User: How does a small protein grip a surface of loops and short strands, where greasy side chains sit among charged ones and any buried polar group needs a partner? The target is the DNA mismatch repair protein MutT from Chloroflexota, possibly just one domain of it, and the binder is a 69-residue minibinder.

Target: MSEKKYTKRHFTATGFLVNDVCVLLHWHEKVKAWLPLGGHIEENEDPVTAVLREIREESGIVANVFDSGSNFEFDNPLQITPPFTILIEDINDPIEGYHQHIDMIYICILDKSHNEKSEILPTGCLWVDIDSLRKKKPFLTPDGQLISPPDDVAIIASHAIKVVNGY

Starting binder: GFSAKLLDGSTLKVKNKDVADVEPIRLRNGYAVLLFYDKDGKQVQSALVVAKNLSDEVVEDIREAIKAQ

Predicted complex (target, then binder):
Amino acid sequence: MSEKKYTKRHFTATGFLVNDVCVLLHWHEKVKAWLPLGGHIEENEDPVTAVLREIREESGIVANVFDSGSNFEFDNPLQITPPFTILIEDINDPIEGYHQHIDMIYICILDKSHNEKSEILPTGCLWVDIDSLRKKKPFLTPDGQLISPPDDVAIIASHAIKVVNGY
Amino acid sequence: GFSAKLLDGSTLKVKNKDVADVEPIRLRNGYAVLLFYDKDGKQVQSALVVAKNLSDEVVEDIREAIKAQ
Repeated sequence: MSEKKYTKRHFTATGFLVNDVCVLLHWHEKVKAWLPLGGHIEENEDPVTAVLREIREESGIVANVFDSGSNFEFDNPLQITPPFTILIEDINDPIEGYHQHIDMIYICILDKSHNEKSEILPTGCLWVDIDSLRKKKPFLTPDGQLISPPDDVAIIASHAIKVVNGY
Repeated sequence: GFSAKLLDGSTLKVKNKDVADVEPIRLRNGYAVLLFYDKDGKQVQSALVVAKNLSDEVVEDIREAIKAQ
């Protein structure tokens, strides 16, 4: 019997930040795609903390997770908001080689404690409306290319906008 | 780039030299987004703005600042 080889996996948290009819996407230079905000879950970090930290770091926006699920009132154990869904994504990294992300997908909204401060978003960080997602509108990358969001991103982003608005 | 003053006295600074136009979208949650376009109509910058600080006059000031850059 040949030895079975397991695939190396990393945990990530991804946030679809919805603002009314828009979702926030950014140009990911390594992946060369318009993606929702997110990144690796750090050691000793829960996925909710990770997704909100990544949104803050990448956009400057203070967000919260959108929770439409059941809440239990435990003193112990502590409950956190579950992800909207979980995806396994194939990653080809030139240094680490092939591996997978177990990606915990959250729908996010602006936090009510957001300081009522206006912000210019970083270059390559754009509000994308639901009509543009439906039409597969391309967006100008920082290096001058016109690229549409990937189909799976557009599908989930459109769904996130609908869920937040009560469809 | 250009700068424009909002009604709360804060300054919106946009470094992107390719901006040629702006479209405000006012949202139901007390925010607005500003979509900035280049000369070909492609979105090149975005901003999140508190809607009460973005009057029609401020939007016109932004348009004038874009023209003057």

Advisor: It has to match both the shape and the chemistry of that surface. All structures and effects of sequence changes here are computed, not measured. The starting binder, which the predictions cannot place reliably on the target, is the current lead.

User: Does p.Lys13Arg/p.Asp38Glu improve the binder's predicted affinity?

Advisor: No, predicted affinity drops. Both swaps keep their charge, at binder position 13 in the second strand and 38 in a loop. Neither version docks convincingly, so no contacts explain the drop.

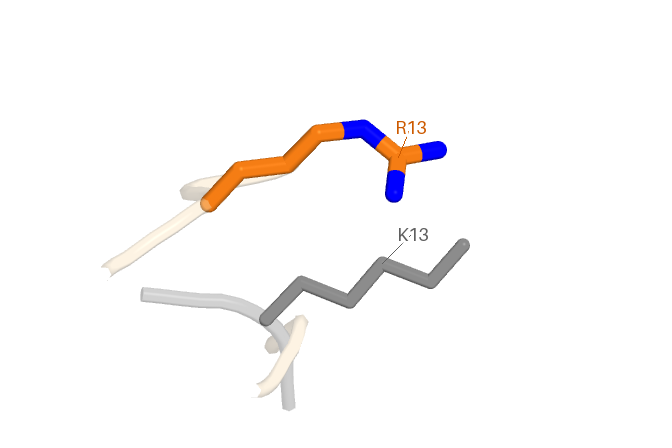
Close-up of p.Lys13Arg with the old binder laid onto the new pose, old side chain gray and new orange; target residues, blue in these views, are too distant to appear. In every panel, a dashed line is a polar contact in that particular model; the text follows the consensus of the predictions, so the two can differ.

User: Does p.Tyr31Ser/p.Ala47Pro reduce the modelled affinity?

Advisor: Yes, it seems to decrease. The fourth strand loses an aromatic ring, and the fifth gains a proline, which lacks the backbone NH used in strand pairing. Either could matter, but the placement remains uncertain.

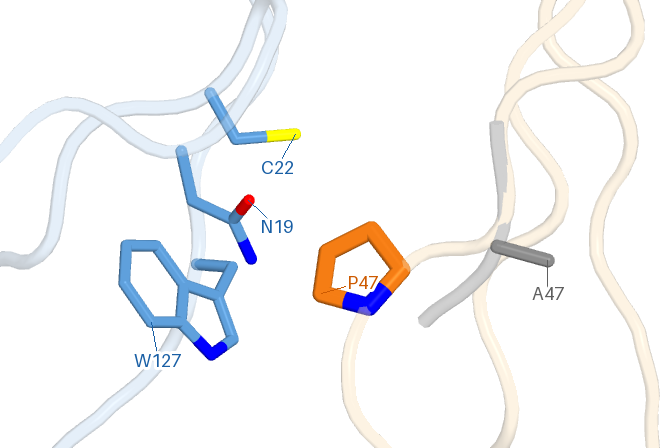
Close-up of p.Ala47Pro near target Asn19, Cys22 and Trp127, with the old binder laid onto the new pose.

User: What happens to binding with p.Val33Phe?

Advisor: Predicted binding deteriorates. The swap puts a large ring on the fourth strand, and without a dependable pose the cause stays open. The starting binder remains the current lead.

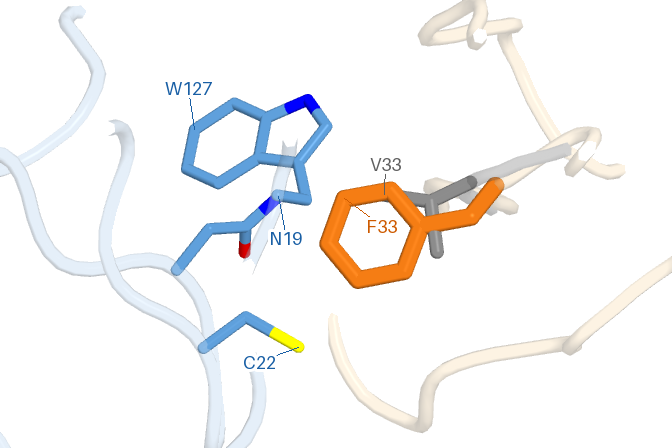
Close-up of p.Val33Phe with target Asn19, Cys22 and Trp127.

User: Is p.Lys42Asp expected to improve affinity?

Advisor: Yes, predicted affinity improves, and the binder now takes a defined position, with loop residue Asp42 against target Leu140. The swap shortens the side chain and reverses its charge, but touching a leucine does not explain why that helps. This mutant becomes the current lead.

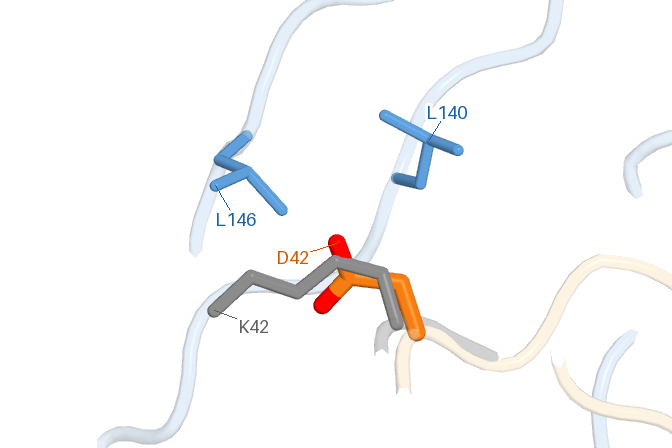
Close-up of p.Lys42Asp with target Leu140 and Leu146.

User: Does p.Tyr31Leu lower the predicted affinity?

Advisor: Yes, it seems to fall sharply. In the current lead, binder Tyr31 lies against target Leu110 and His114 and hydrogen-bonds to the backbone of Asn115. Leucine has neither the flat ring nor the hydroxyl, which may be why the mutant has no reliable pose.

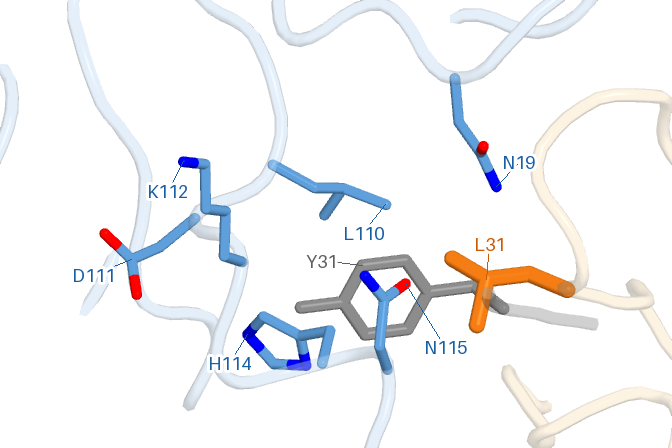
Close-up of p.Tyr31Leu with target Leu110, His114 and Asn115.

User: How does binding respond to p.Leu12Gln/p.Ala47Glu?

Advisor: It probably deteriorates greatly, and the prediction no longer settles on a placement. Binder Leu12 and Ala47, on the second and fifth strands, both rest on target Ile120. Surrounding that greasy side chain with an amide and a charge is plausibly costly, though the two effects cannot be separated.

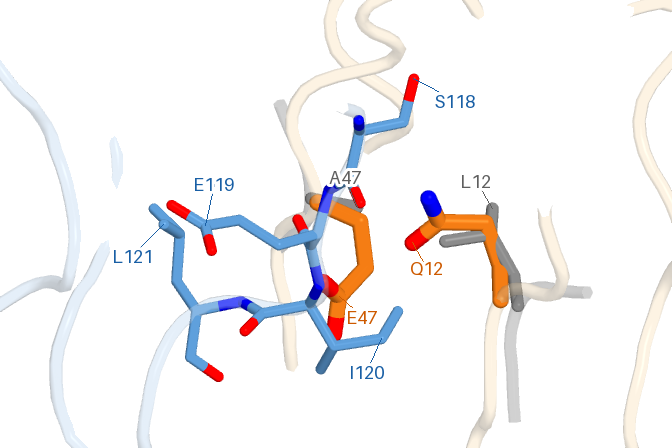
Close-up of p.Leu12Gln/p.Ala47Glu near target Glu119, Ile120 and Leu121, with the mutant laid onto the earlier pose.

User: Does p.Lys13Glu/p.Asp38His raise the computed affinity?

Advisor: No, computed affinity drops steeply, and the docking becomes uncertain. Binder Lys13 only grazes target Ile120, and Asp38 only grazes Leu140. Both swaps alter charge, but such slight contacts do not account for the loss.

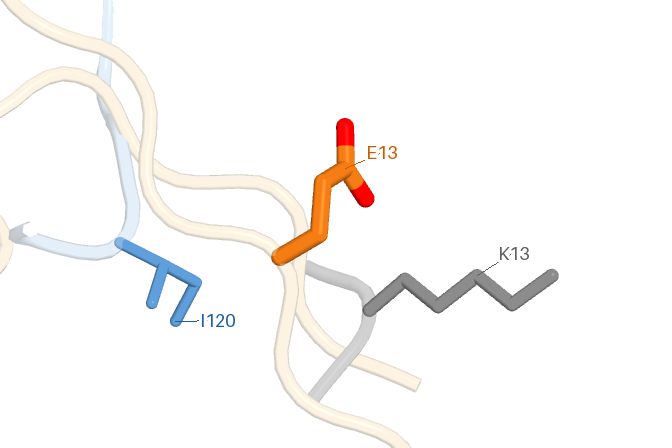
Close-up of p.Lys13Glu near target Ile120, with the mutant laid onto the earlier pose.

User: Does p.Tyr31Asn weaken predicted binding?

Advisor: Yes, it seems to weaken, although the binder stays docked. Asn31 merely brushes target Asn19, Leu110, His114 and Asn115, losing tyrosine's packing and hydrogen bond. Binder Ser46 also shifts its hydrogen bond from the backbone of target Cys125 to that of Trp127. A short polar group apparently cannot replace the ring.

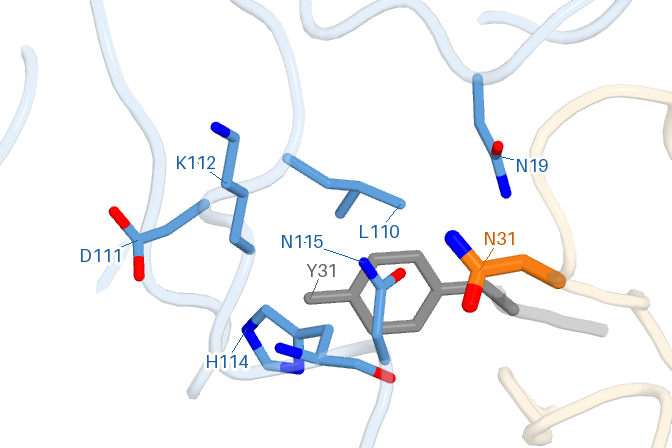
Close-up of p.Tyr31Asn with target Asn19, Leu110, His114 and Asn115.

User: What happens when the binder carries p.Tyr31Arg/p.Ser46Gly?

Advisor: Predicted binding deteriorates severely, with no trustworthy pose. The tyrosine ring gives way to a flexible, charged chain. Ser46, in the fifth strand, pairs backbone to backbone with target Leu121 and hydrogen-bonds to the Cys125 backbone; glycine removes its hydroxyl and may loosen the strand. Either swap could be responsible.

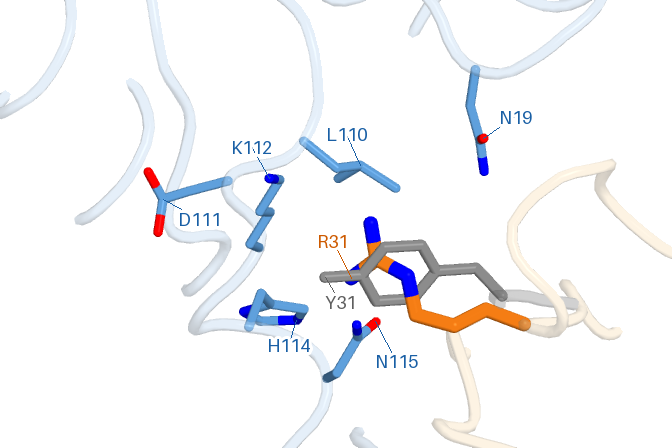
Close-up of p.Tyr31Arg near target Leu110, His114 and Asn115, with the mutant laid onto the earlier pose.

User: Does p.Val14Glu/p.Gln43Lys improve modelled affinity?

Advisor: No, modelled affinity drops a long way, and the defined pose is lost. Binder Val14, in the second strand, sits against target Ile120. Loop residue Gln43 lies on target Leu126 and hydrogen-bonds to the Trp127 backbone. Each swap brings a charge beside a nonpolar side chain, a plausible penalty at either spot.

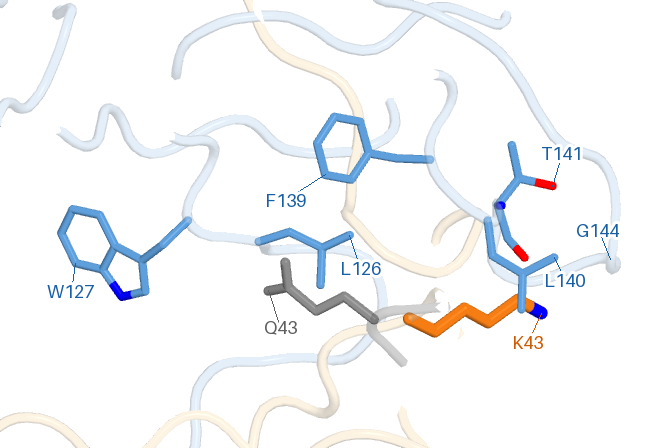
Close-up of p.Gln43Lys near target Leu126, Trp127 and Phe139, with the mutant laid onto the earlier pose.

User: Does p.Leu35Phe reduce the expected affinity?

Advisor: No, predicted affinity increases. Binder Leu35, on the fourth strand, hardly reaches target Trp127, whereas phenylalanine settles against it, probably because the larger ring fills the gap. Binder Ser46 also gains packing with target Leu121 and Trp127, and its hydrogen bond moves from the Cys125 backbone to that of Trp127. The current lead now carries Phe35 and Asp42.

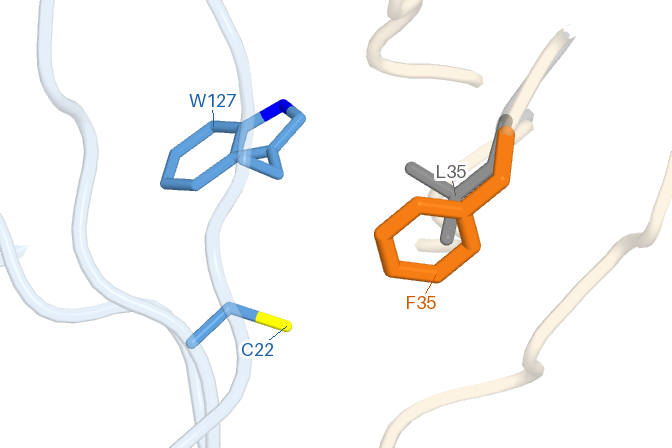
Close-up of p.Leu35Phe with target Cys22 and Trp127.

User: What does p.Asp42Tyr/p.Ser46Tyr do to binding?

Advisor: Binding probably deteriorates greatly, and the modelled placement becomes unreliable. Binder Ser46 nestles among target Leu121, Leu126 and Trp127, where tyrosine may be too large. The mutant also replaces Asp42 beside target Leu140, so crowding is only one possible cause.

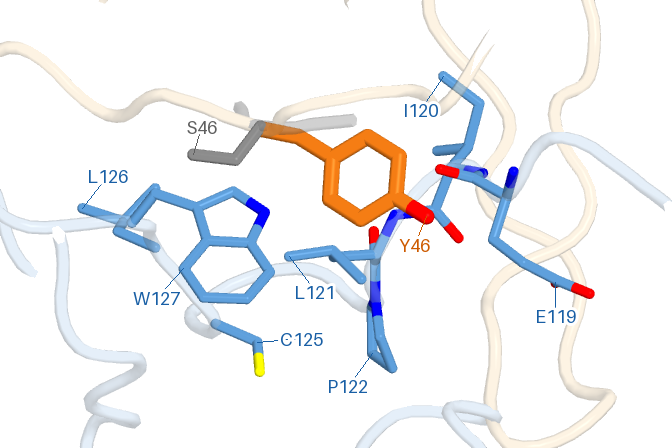
Close-up of p.Ser46Tyr near target Leu121, Leu126 and Trp127, with the mutant laid onto the earlier pose.

User: Is affinity predicted to improve with p.Asn29Met/p.Gln43Met?

Advisor: No, predicted affinity drops heavily, and no clear pose remains. These binder loop amides make hydrogen bonds, Asn29 to target Asn19 and Gln43 to the Trp127 backbone. Methionine could still offer Leu126 a greasy surface, but it is a poor substitute for either amide's polar role.

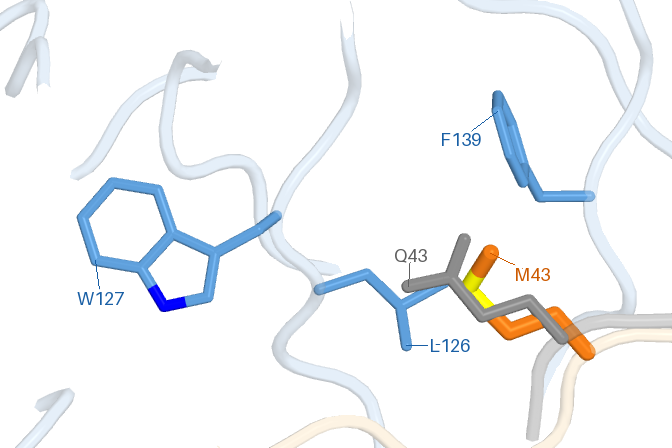
Close-up of p.Gln43Met with target Leu126, Trp127 and Phe139.

User: With Phe35 present, does p.Tyr31Leu reduce predicted affinity?

Advisor: Yes, it seems to decrease, though less drastically than before, and the binder stays docked. Tyr31 here lies against target Leu110, His114 and Asn115 and hydrogen-bonds to the backbone of the latter two; leucine only skims them and Asn19. Binder Asp42 gains contact with target Leu146, and binder Leu48 with His114, while Val14 leaves Ile120. Phe35 may cushion the loss of the tyrosine.

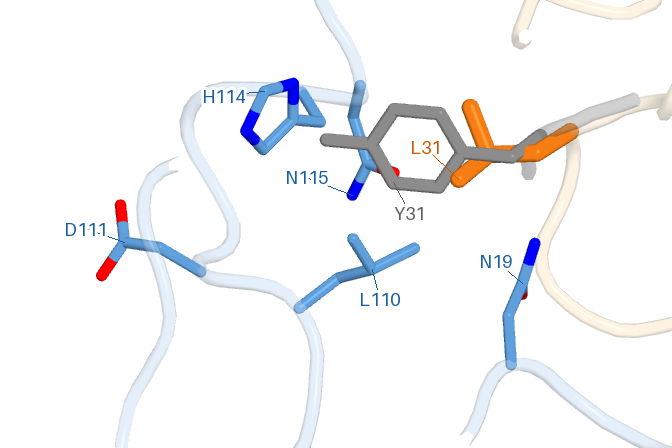
Close-up of p.Tyr31Leu with target Asn19, Leu110, His114 and Asn115.

User: What happens to binding with p.Gln43Asn/p.Ser46Thr?

Advisor: Predicted binding deteriorates. The shorter Asn43 loses the hydrogen bond to target Trp127 and only brushes Leu126, Phe139 and Leu140. Thr46 keeps its bond to Trp127 but loses both packing and backbone pairing with Leu121. Binder Arg28 gains a hold on target Asp20, yet Tyr31 comes off His114 and Phe35 off Trp127. Side-chain length and branching both look important, though neither is tested alone.

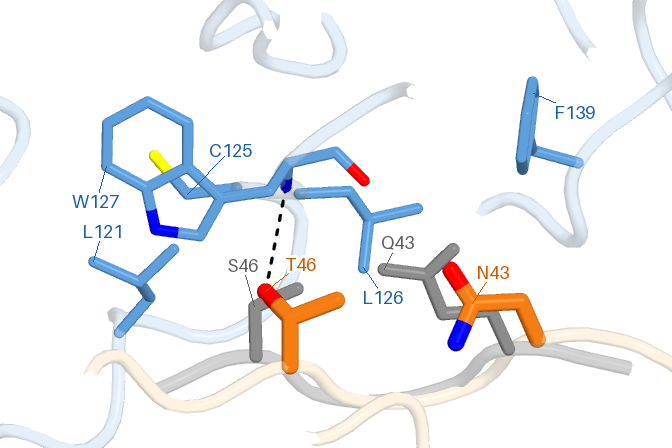
Close-up of p.Gln43Asn/p.Ser46Thr with target Leu121, Leu126, Trp127 and Phe139.

User: Does p.Thr11Ile/p.Gln45Ala improve the computed affinity?

Advisor: Yes, computed affinity improves greatly. Binder position 11, in the second strand, has no lasting target contact either way. In the fifth strand, Ala45 gives up glutamine's packing on target Ile120 and its hydrogen bond to the Leu121 backbone, and just grazes Leu126. Binder Phe36 now meets Ile120 and Leu12 reaches Glu119, while Tyr31 leaves His114.

Alanine may make room for closer packing, or isoleucine may steady its strand; neither can take the credit alone. Both carry forward in the current lead.

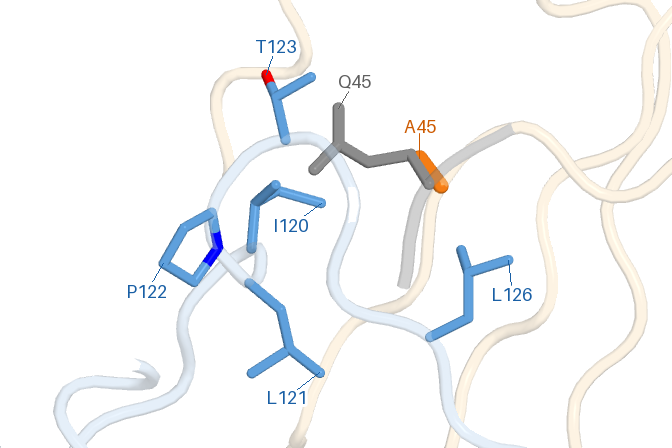
Close-up of p.Gln45Ala with target Ile120, Leu121 and Leu126.

User: Does p.Leu6Ile lower the modelled affinity?

Advisor: Yes, it seems to fall sharply. Isoleucine, in the binder's first strand, presses on target Ser118, which leucine scarcely reaches. But binder Tyr31, while regaining His114, loses its packing and hydrogen bond with Asn115, and Val50 comes off target Lys117. Branching nearer the backbone may shift how the binder meets this target loop.

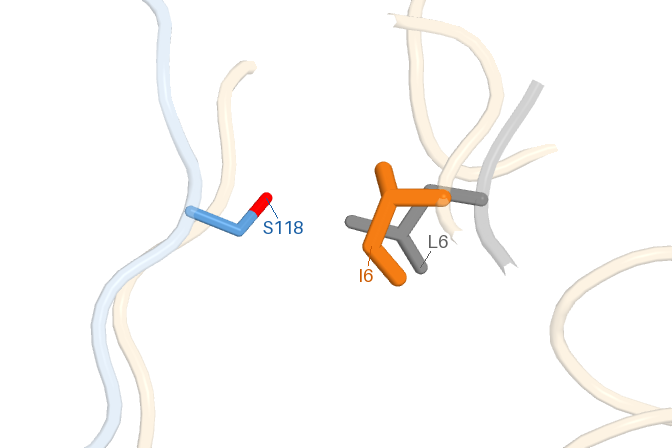
Close-up of p.Leu6Ile with target Ser118.

User: Which design is best overall?

Advisor: The one carrying p.Thr11Ile/p.Leu35Phe/p.Lys42Asp/p.Gln45Ala. It is predicted to bind far better than the starting binder, with a confidently modelled interface.

Its sequence: GFSAKLLDGSILKVKNKDVADVEPIRLRNGYAVLFFYDKDGDQVASALVVAKNLSDEVVEDIREAIKAQ

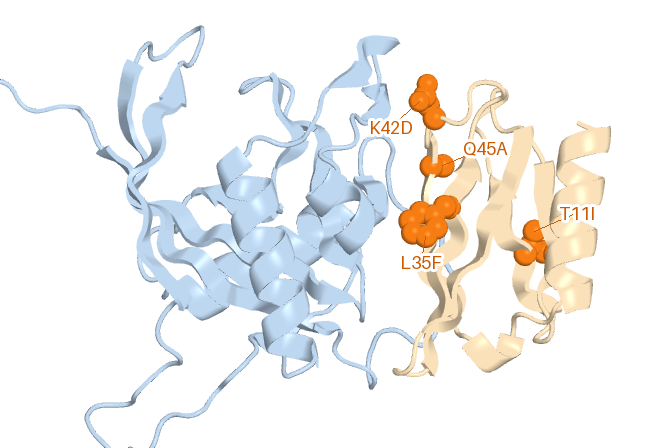
The whole final complex, with the target pale blue, the binder pale orange and side chains that differ from the start as orange spheres.

User: What does this target want from a binder?

Advisor: The predictions favor a strand running along the target's loop, with binder Ser46 and Leu48 pairing backbone to backbone with target Leu121 and Glu119, and Val50 bonding to Ser118. Around it they favor nonpolar cover: binder Leu12, Val14, Phe36 and Ala47 on target Ile120, and Val33, Phe35 and Leu48 on Trp127. At 35, phenylalanine outperforms leucine.

Binder position 31 favors tyrosine, whose ring lies on target Leu110 while it hydrogen-bonds to the Asn115 backbone. Aspartate is preferred to lysine at 42, leucine to isoleucine at 6, and Ile11 with Ala45 as a pair. Evidence from paired swaps also supports small, polar Ser46 and the amides Gln43 and Asn29, which bond to target Trp127 and Asn19. Binder Arg28 forms a salt bridge with target Asp20, though no swap tests it.

The predictions argue against replacing Tyr31 and, less certainly, against charges facing Ile120, bulk at 46, or shortening or removing the amide side chain at 43. An added contact is not enough if it costs the binder its hold on the target loop around Asn115 and Lys117.